# Designing a minibinder for dTDP-4-dehydrorhamnose 3,5-epimerase

The binder covers a surface of bacterial dTDP-4-dehydrorhamnose 3,5-epimerase made mostly of loops, with short stretches of strand and helix.

Target: MSIEVRELSFPGVYEITPQRFSDERGFFSETYNAQVKTQIGADFVWVQDNHSHTVRTGVLRGLHYQLPPRAQDKLVRVSHGRAFDVIADLRKQSPTFGRWLGIELSAQKWNQLFVPKGFAHGYLTLEPNTEVLYKVSDNYSPEHERTICFDDETLAIDWPLEGRQPVLSPKDQQASSLGDADLPDTWEK

Starting 64-residue binder: MTAYEAIQRARRAGFKPRRRLDVPGHPDLYALELSAADGTRLLLFIRDGRAVYFWDGEELIELD

Folding the sequences together gives this model.
């Protein structure tokens, strides 16, 4: 299999880079192969694929999570453009609780991020017309969805905003702080 | 005491986080600066998800 899998500094979080086979016509890539789950030790099933198109640079979505029993693993990639993708560890007993990790996902790098249950997720678009695609291990559930504010002072995420204000949805504008967030003791169903 | 528990105790005592301070050369360690409405400041030090000590401006107090 020609897929590179690299564990990042948070245990259980992986960067995944499929191979591209190129010629003068373009390229072919197996962007997902189920063998990836074996490589990362996962036993869940992907149940939904999502696709976003964001016209502007500087649009920030997140940080989002779903509560058990609707918690989600995610596999996130960018098919066009570039995004700064962020996860934050919400697992109360984790050695990395309250820390965040950011990675650039882009069409140029062709990389993907695996996000386990128990992490909040968001991203900032770094180019116009950025397309983010992701698989999730449980369906969207509005009743279980929660949002943590992008500028939470405990997380202290270093978004590459260069002094600008991000563009947020109304829901993301009304997010909780980490301290006020609805966090479960466990992320299992 | 987990970092989560320490943060919640500080919040119940009226302290809110103001910024995170990284410790150069120690990526497993960081401090949260917290303040109360009256201007009182604390530094809460966290290593590997556990609160290890805090500084109240006068004393460094080790935590379990």
């Amino acid at each position: 299999m020609s897929i590179e899998v690299r564990e990042l500094s948070f245990p259980g979080v992986y960067e995944i880079t499929p191979q591209r086979f190129s010629d003068e016509r373009g390229f072919f890539s197996e962007t997902y192969n189920a063998q990836v789950k074996t490589q990362i030790g996962a036993d869940f099933v992907w149940v939904q694929d999502n696709h976003s198109h964001t016209v502007r640079t500087g649009v920030l979505r997140g940080l989002h999570y779903q509560l058990p029993p609707r918690a989600q693993d995610k596999l996130v990639r960018v098919s066009h453009g570039r995004a700064f993708d962020v996860i934050a560890d919400l697992r109360k007993q984790s050695p990395t609780f309250g820390r965040w990790l950011g990675i650039e996902l882009s069409a140029q790098k062709w990389n993907q991020l695996f996000v386990p249950k128990g992490f909040a997720h968001g991203y900032l678009t770094l180019e116009p017309n950025t397309e983010v695609l992701y698989k999730v291990s449980d369906n969207y559930s509005p009743e279980h969805e929660r949002t943590i504010c992008f500028d939470d002072e405990t997380l202290a995420i270093d978004w590459p905003l260069e002094g600008r204000q991000p563009v947020l949805s109304p829901k993301d504008q009304q997010a909780s702080s980490l301290g006020d967030a609805d966090l479960p003791d466990t992320w299992e169903k | 005491m987990t970092a989560y528990e320490a943060i919640q105790r500080a919040r119940r005592a009226g302290f809110k986080p103001r910024r995170r301070l990284d410790v150069p050369g120690h990526p497993d360690l960081y401090a949260l600066e917290l303040s109360a409405a009256d201007g009182t400041r604390l530094l809460l030090f966290i290593r590997d998800g556990r609160a290890v000590y805090f500084w109240d401006g006068e004393e460094l107090i080790e935590l379990d």

Every structure and outcome here comes from computation, with nothing measured. Each trial changes the baseline, meaning the best design so far.

At the start, binder Tyr4 rests against target Lys92, Phe97 and Leu183, and binder Arg11 forms a salt bridge with target Asp180. The binder's Pro17, Tyr30 and Leu32 meet the target's Glu153, Arg99 and Thr154, respectively.

## Trial 1: Pro17 to Val

Q: Does Pro17 to Val help or harm predicted binding?

A: It helps, and Val17 joins the baseline. On the binder's first strand, proline touches target Glu153, while valine also reaches Thr154. Binder Arg20 gains a hydrogen bond to that threonine's backbone. Valine suits strands better than proline, which may help this one settle against the target.

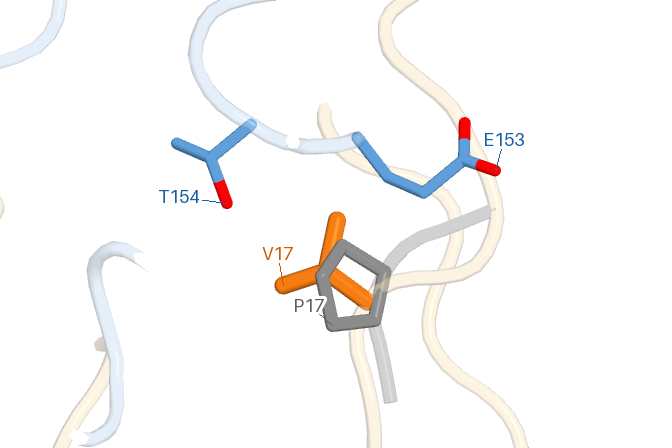
Pro17 to Val, with the old side chain gray, the new one orange, and target Glu153 and Thr154 blue. Here and below, any dashes link polar atoms that lie close in one sampled model; a bond that most other predictions lack is treated as absent in the text.

## Trial 2: Thr2 to Glu, Val17 to Leu, Tyr30 to Trp

Q: Is the variant with these changes predicted to be better, worse or tied?

A: Far worse, with no reliable placement on the target. In the baseline, binder Thr2 grazes target Lys92 and Gln93, and binder Tyr30 lies against target Arg99. Larger side chains at 17 and 30 may crowd the interface, but their effects cannot be separated.

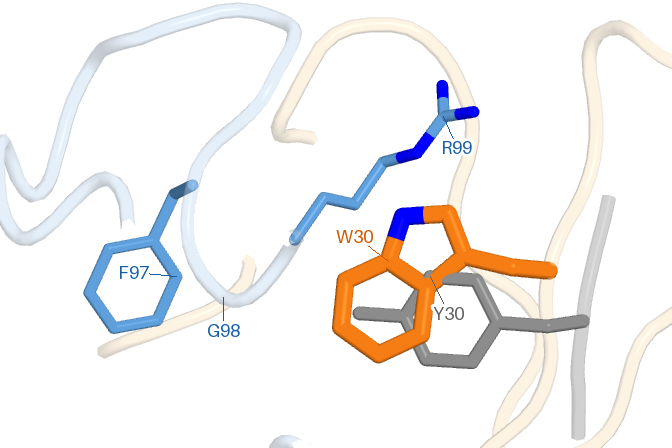
Tyr30 to Trp beside target Phe97, Gly98 and Arg99.

## Trial 3: Tyr4 to Ala

Q: What does Tyr4 to Ala do to predicted binding strength?

A: It decreases sharply, and no convincing complex forms. Alanine removes the ring that the binder's first helix lays against target Lys92, Phe97 and Leu183. Because the change comes alone, it suggests that covering this largely hydrophobic patch anchors the binder.

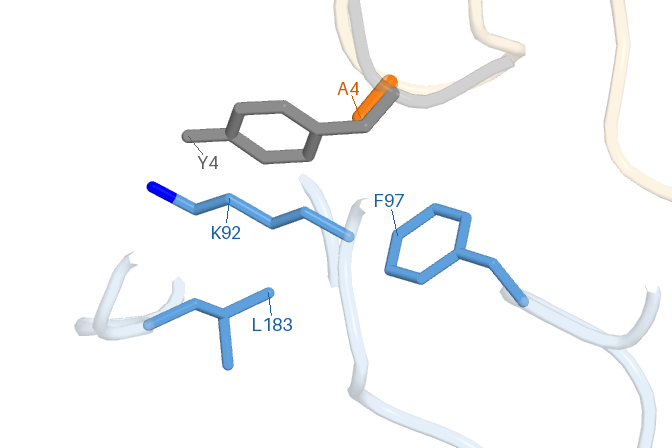
Tyr4 to Ala, overlaid on the baseline pose, with target Lys92, Phe97 and Leu183.

## Trial 4: Gln8 to Asn, Arg18 to Leu, Asp28 to Asn

Q: Do these changes help or harm predicted binding?

A: They harm it. Binder Gln8 hydrogen-bonds to the backbone of target Gly179, which the shorter asparagine only brushes. Binder position 28 loses its backbone hydrogen bond to target Arg99, while position 18 stays marginal. Binder Tyr4 gains a hydrogen bond to target Lys92, but binder Val17 loses its packing against target Thr154.

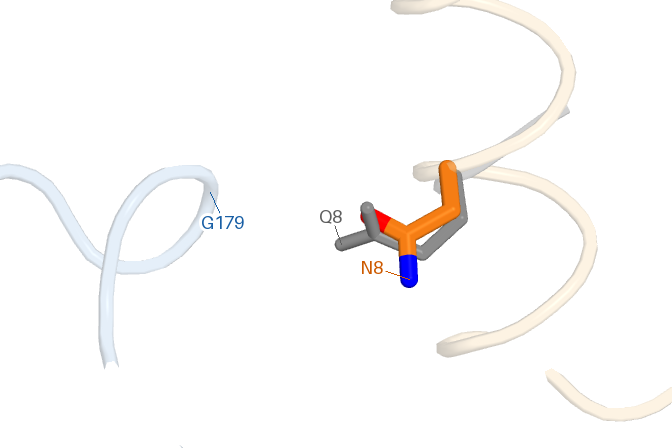
Gln8 to Asn beside target Gly179.

## Trial 5: Val17 to Ile, Arg20 to Asp, Tyr30 to Ala

Q: Better, worse or a tie: how is this variant expected to fare?

A: Far worse, and its bound position is uncertain. Binder Arg20 normally hydrogen-bonds to the backbone of target Gly98 and Thr154, and an aspartate side chain cannot donate such bonds. Alanine also removes the ring that covers target Arg99. Either loss could contribute.

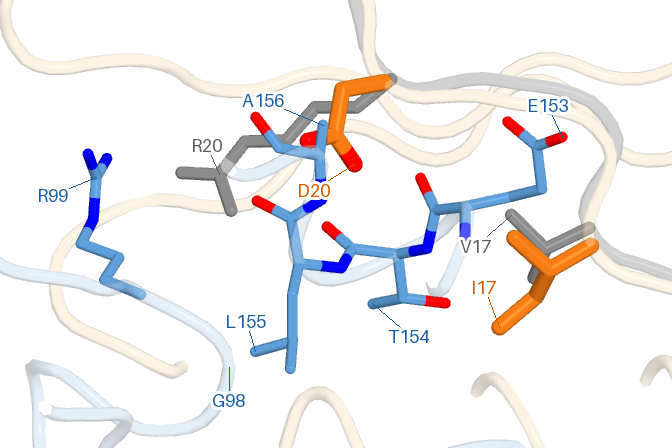
Arg20 to Asp and Val17 to Ile, overlaid on the baseline pose, near target Gly98, Arg99, Glu153 and Thr154.

## Trial 6: Leu29 to Gln

Q: How does Leu29 to Gln affect modelled binding strength?

A: It decreases. On the binder's second strand, leucine only skims target Arg99, and glutamine makes no lasting target contact. So small a difference does not readily explain the result.

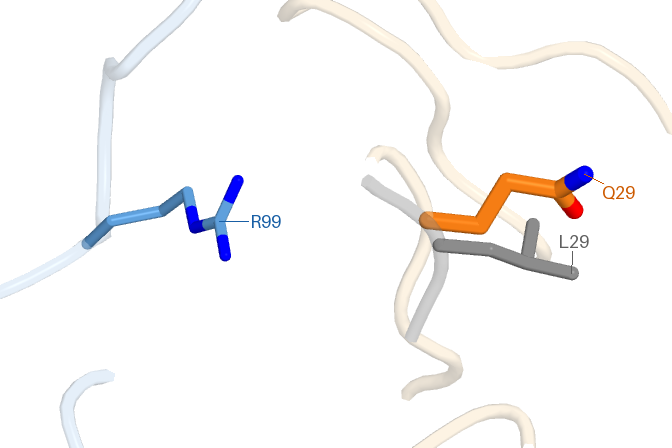
Leu29 to Gln beside target Arg99.

## Trial 7: Ala51 to Ile

Q: Is Ala51 to Ile expected to help or harm binding?

A: To harm it. Neither residue, on the binder's fourth strand, keeps contact with the target, yet binder Pro27 loses its backbone hydrogen bond to target Arg99. The added bulk may act indirectly by shifting the binder's fold.

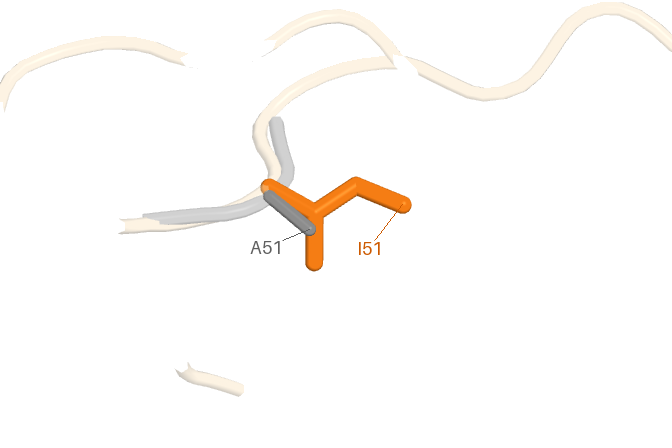
Ala51 to Ile, with no target residue near enough to draw.

## Trial 8: Arg12 to Glu, Val17 to Leu, Asp22 to Pro

Q: Does this variant come out better, worse or tied in the prediction?

A: Far worse, with no dependable binding arrangement. Of these binder residues, only Val17 has steady contacts beforehand, with target Glu153 and Thr154. Leucine may fit poorly there, though proline could also disrupt the first strand, and the charge reversal at 12 may matter.

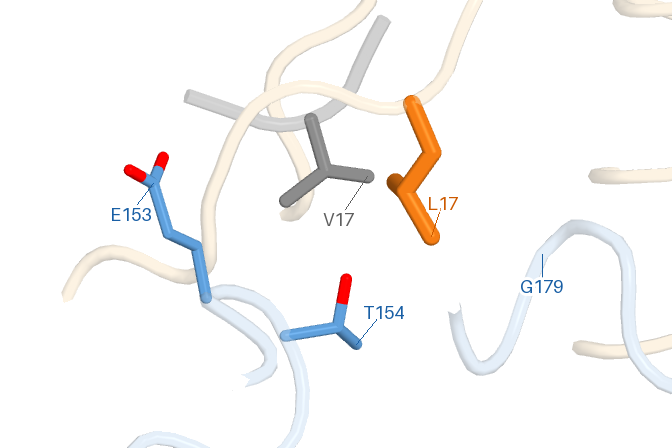
Val17 to Leu with target Glu153, Thr154 and Gly179.

## Trial 9: Val17 to Ile, Arg20 to Tyr, Tyr30 to Gln

Q: What is the impact of these changes on computed binding strength?

A: It falls steeply, and the binder cannot be placed reliably. Tyrosine is unlikely to reproduce binder Arg20's hydrogen bonds to target Gly98 and Thr154, and glutamine offers target Arg99 no aromatic face. The same positions change together in trial 5, so their roles remain entangled.

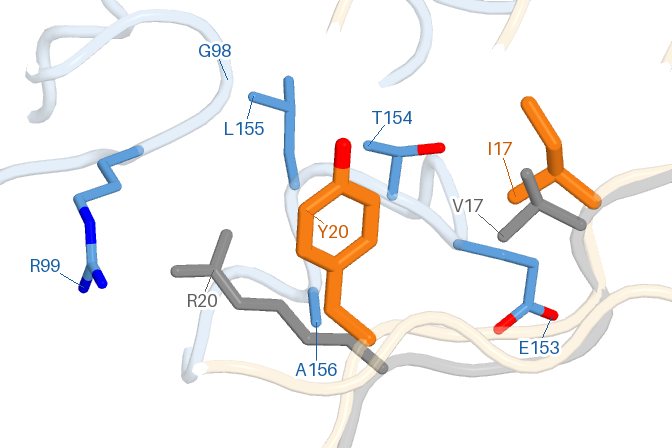
Arg20 to Tyr and Val17 to Ile, overlaid on the baseline pose, near target Gly98, Arg99, Thr154 and Ala156.

## Trial 10: Ala3 to Phe, Tyr4 to His, Asp48 to Gly

Q: Does this combination help or harm modelled binding?

A: It harms it greatly, leaving no credible complex. Beforehand, binder Ala3 and Asp48 only brush target Phe97 and Pro95, respectively. Histidine is smaller and more polar than tyrosine and may cover the target's Phe97 patch poorly, although the other changes could share the blame.

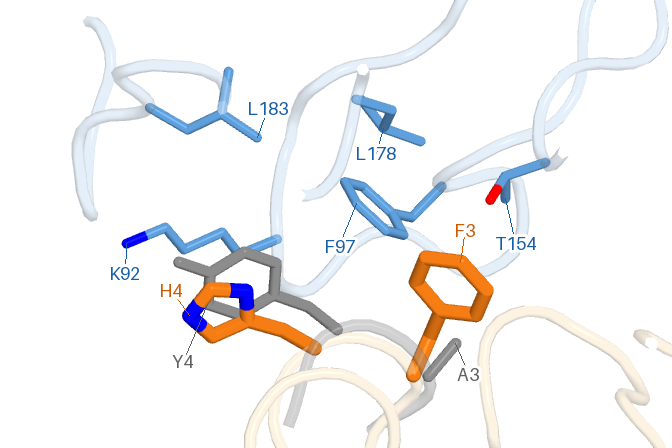
Tyr4 to His and Ala3 to Phe, overlaid on the baseline pose, near target Lys92, Phe97 and Leu183.

## Trial 11: Tyr4 to Asp, Val17 to Ala, Asp48 to Trp

Q: Which label fits the prediction for this variant: better, worse or tie?

A: Worse by a wide margin, with no trustworthy placement. Aspartate puts a charge where the binder's ring meets target Phe97 and Leu183, and alanine offers less surface to target Glu153 and Thr154. Both plausibly cost packing, while the tryptophan's effect is unknown.

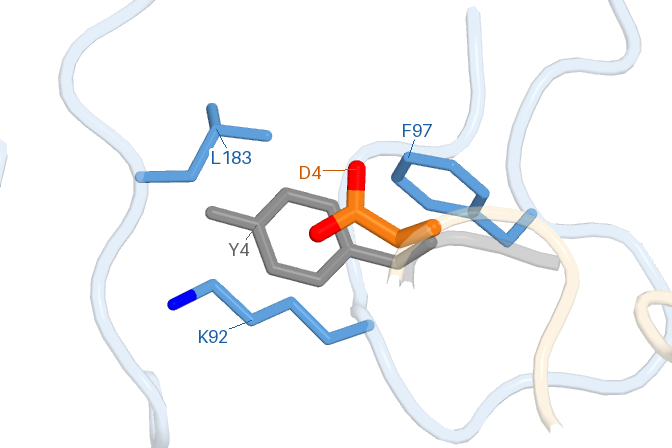
Tyr4 to Asp, overlaid on the baseline pose, with target Lys92, Phe97 and Leu183.

## Trial 12: Arg11 to Tyr, Arg19 to Asn, Asp48 to Leu

Q: What happens to predicted binding strength with these changes?

A: It increases, and all three enter the baseline. Binder Tyr11 still lies against target Gly179 and Asp180, though arginine's hydrogen bond and salt bridge are gone. In a binder loop, Leu48 packs against target Pro95, which aspartate only grazes, and binder Ala3 closes onto target Phe97. Binder position 19 stays peripheral. Added nonpolar contact may outweigh the polar losses.

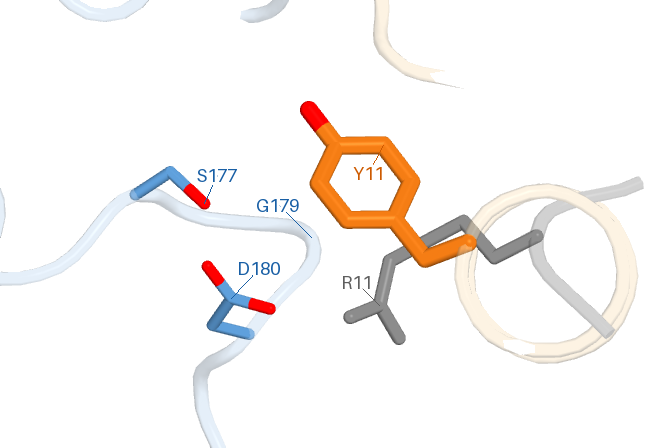
Arg11 to Tyr with target Ser177, Gly179 and Asp180.

## Trial 13: Tyr11 to Thr, Val17 to Ser, Leu32 to Ser

Q: Are these changes predicted to help or harm binding?

A: To harm it severely, and no clear bound arrangement emerges. In the baseline, these binder residues cover target Gly179, Asp180, Glu153 and Thr154. Each replacement is small and polar, so the binder probably loses packing along both its helix and its strands.

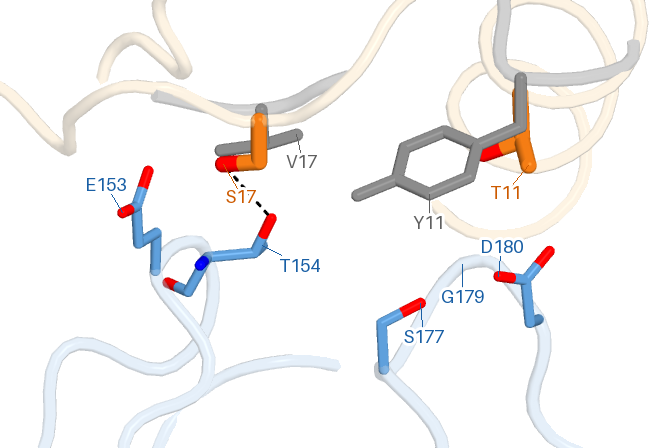
Tyr11 to Thr and Val17 to Ser near target Glu153, Thr154, Gly179 and Asp180.

## Trial 14: Tyr11 to Glu, Arg18 to His, Pro27 to Met

Q: Is the computed result for this variant better, worse or a tie?

A: Far worse, without a reliable complex. Glutamate replaces the ring beside target Asp180 with a like charge, which may repel it. Methionine could also loosen the binder loop whose backbone bonds to target Arg99. Binder Arg18 has only a glancing contact with target Glu153 to lose.

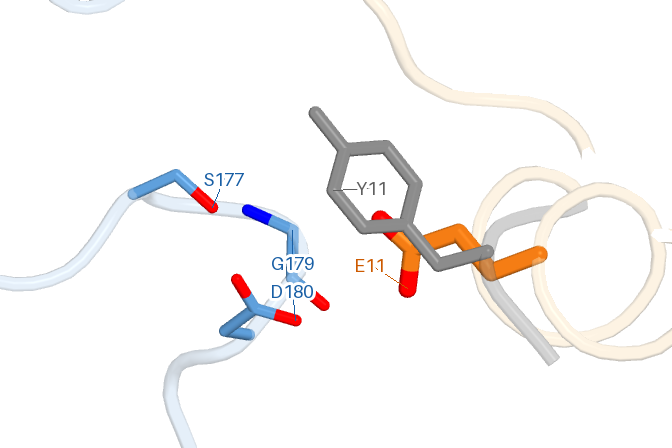
Tyr11 to Glu, overlaid on the baseline pose, with target Ser177, Gly179 and Asp180.

## Trial 15: Tyr4 to Trp, Gln8 to His, Val17 to Thr

Q: How do these changes affect expected binding strength?

A: It increases greatly, and all three are carried forward. Binder Trp4 spreads a larger ring over target Lys92, Phe97 and Leu183, giving up tyrosine's hydrogen bonds to the target backbone. Binder His8 keeps glutamine's bond to the backbone of target Gly179, but not Ala181. Binder Thr17, branched like valine, rests on target Glu153 and Thr154 and adds a hydrogen bond to the latter.

Meanwhile, binder Tyr11 and Leu48 lose packing against target Asp180 and Pro95, respectively. The broader ring and the threonine hydroxyl are plausible sources of the gain, but neither is tested alone.

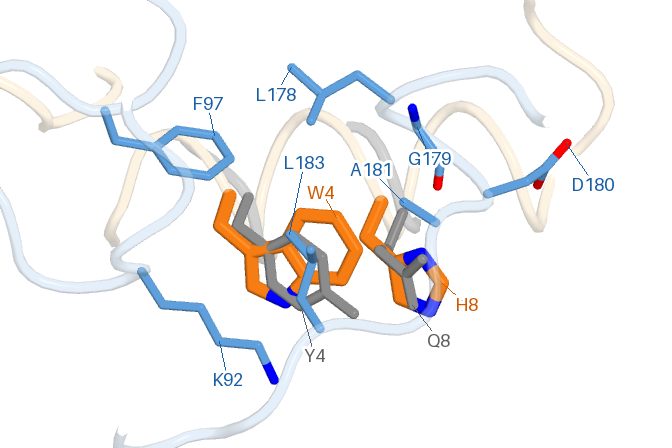
Tyr4 to Trp and Gln8 to His near target Lys92, Phe97, Gly179 and Leu183.

## Trial 16: Trp4 to Tyr, Tyr11 to Lys, Thr17 to Leu

Q: Does this set of changes help or harm predicted binding?

A: It harms it badly, and the binder's placement becomes uncertain. Tyr4 serves in earlier baselines, so suspicion falls more on the other changes. Lysine removes the ring over target Gly179, and leucine cannot make threonine's side-chain hydrogen bond to target Thr154.

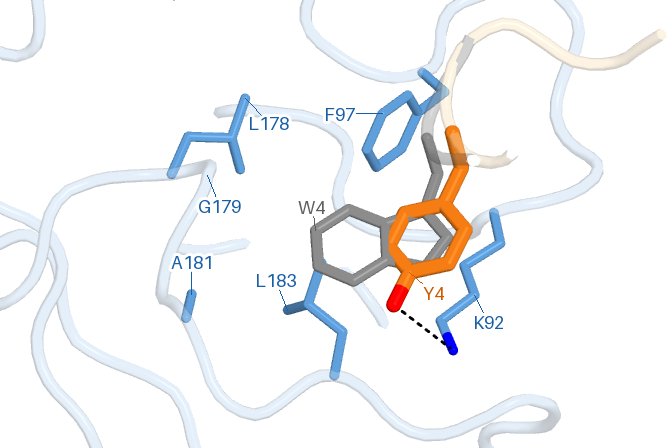
Trp4 to Tyr near target Lys92, Phe97 and Leu183.

## Trial 17: Tyr11 to His, Arg20 to Gln, Leu48 to Ala

Q: Is this variant modelled as better, worse or tied?

A: Far worse. Binder His11 still covers target Gly179, and binder Ala48 still brushes target Pro95. Binder Gln20 keeps arginine's contacts with target Thr154 and Ala156, loses the bond to target Gly98, and replaces a like-charge encounter with target Arg99 with a hydrogen bond. These modest differences do not explain so large a drop.

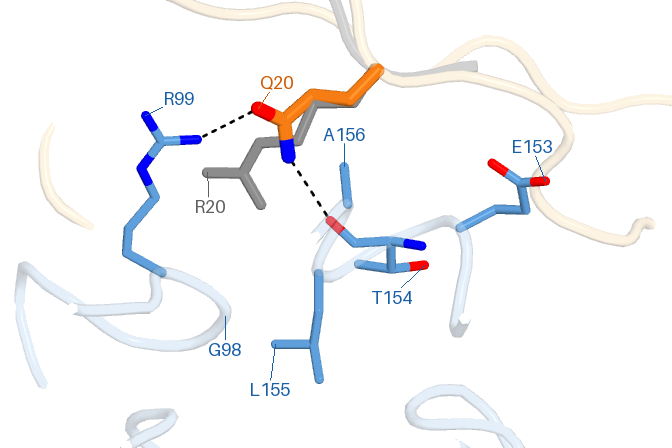
Arg20 to Gln near target Gly98, Arg99, Thr154 and Ala156.

## What this target wants from a binder

The best design comes from trial 15 and is predicted to bind far better than the start, with a confidently modelled interface. It carries Tyr4 to Trp, Gln8 to His, Arg11 to Tyr, Pro17 to Thr, Arg19 to Asn and Asp48 to Leu.

Final binder: MTAWEAIHRAYRAGFKTRNRLDVPGHPDLYALELSAADGTRLLLFIRLGRAVYFWDGEELIELD

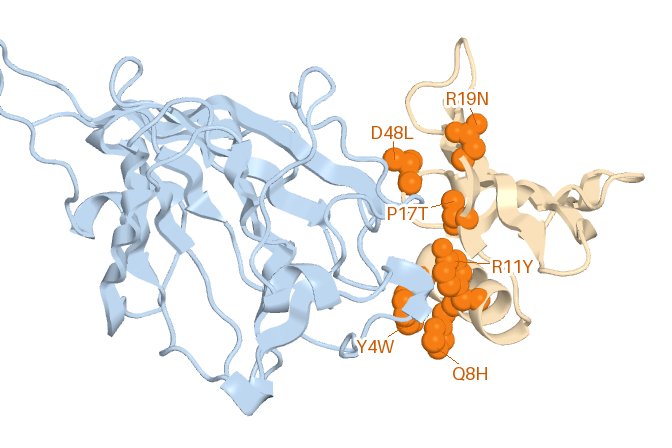
The final complex, with the target pale blue, the binder pale orange, and side chains that differ from the start as orange spheres.

On the binder's helix, the predictions favor a large aromatic at position 4, covering target Lys92, Phe97 and Leu183. They also favor a side chain at 8 long enough to hydrogen-bond to the backbone of target Gly179, and tyrosine at 11 lying against that glycine. A salt bridge to target Asp180 appears dispensable.

On the binder's strands, they favor a compact, branched residue at 17, valine or threonine, against target Glu153 and Thr154. The best design retains Arg20 to bond with the backbone of target Gly98 and Thr154, its Tyr30 against target Arg99, and its Leu32 against target Thr154. Backbone hydrogen bonds from binder Asp28 and Gly49 to target Arg99 and Pro95, respectively, complete the interface.

Single changes argue against alanine at binder position 4, glutamine at 29 and isoleucine at 51. With less certainty, because they appear only in combinations, the predictions also disfavor acidic residues at 4, 11 and 20, leucine or isoleucine at 17, and any of the tested replacements for binder Arg20, Tyr30 and Leu32.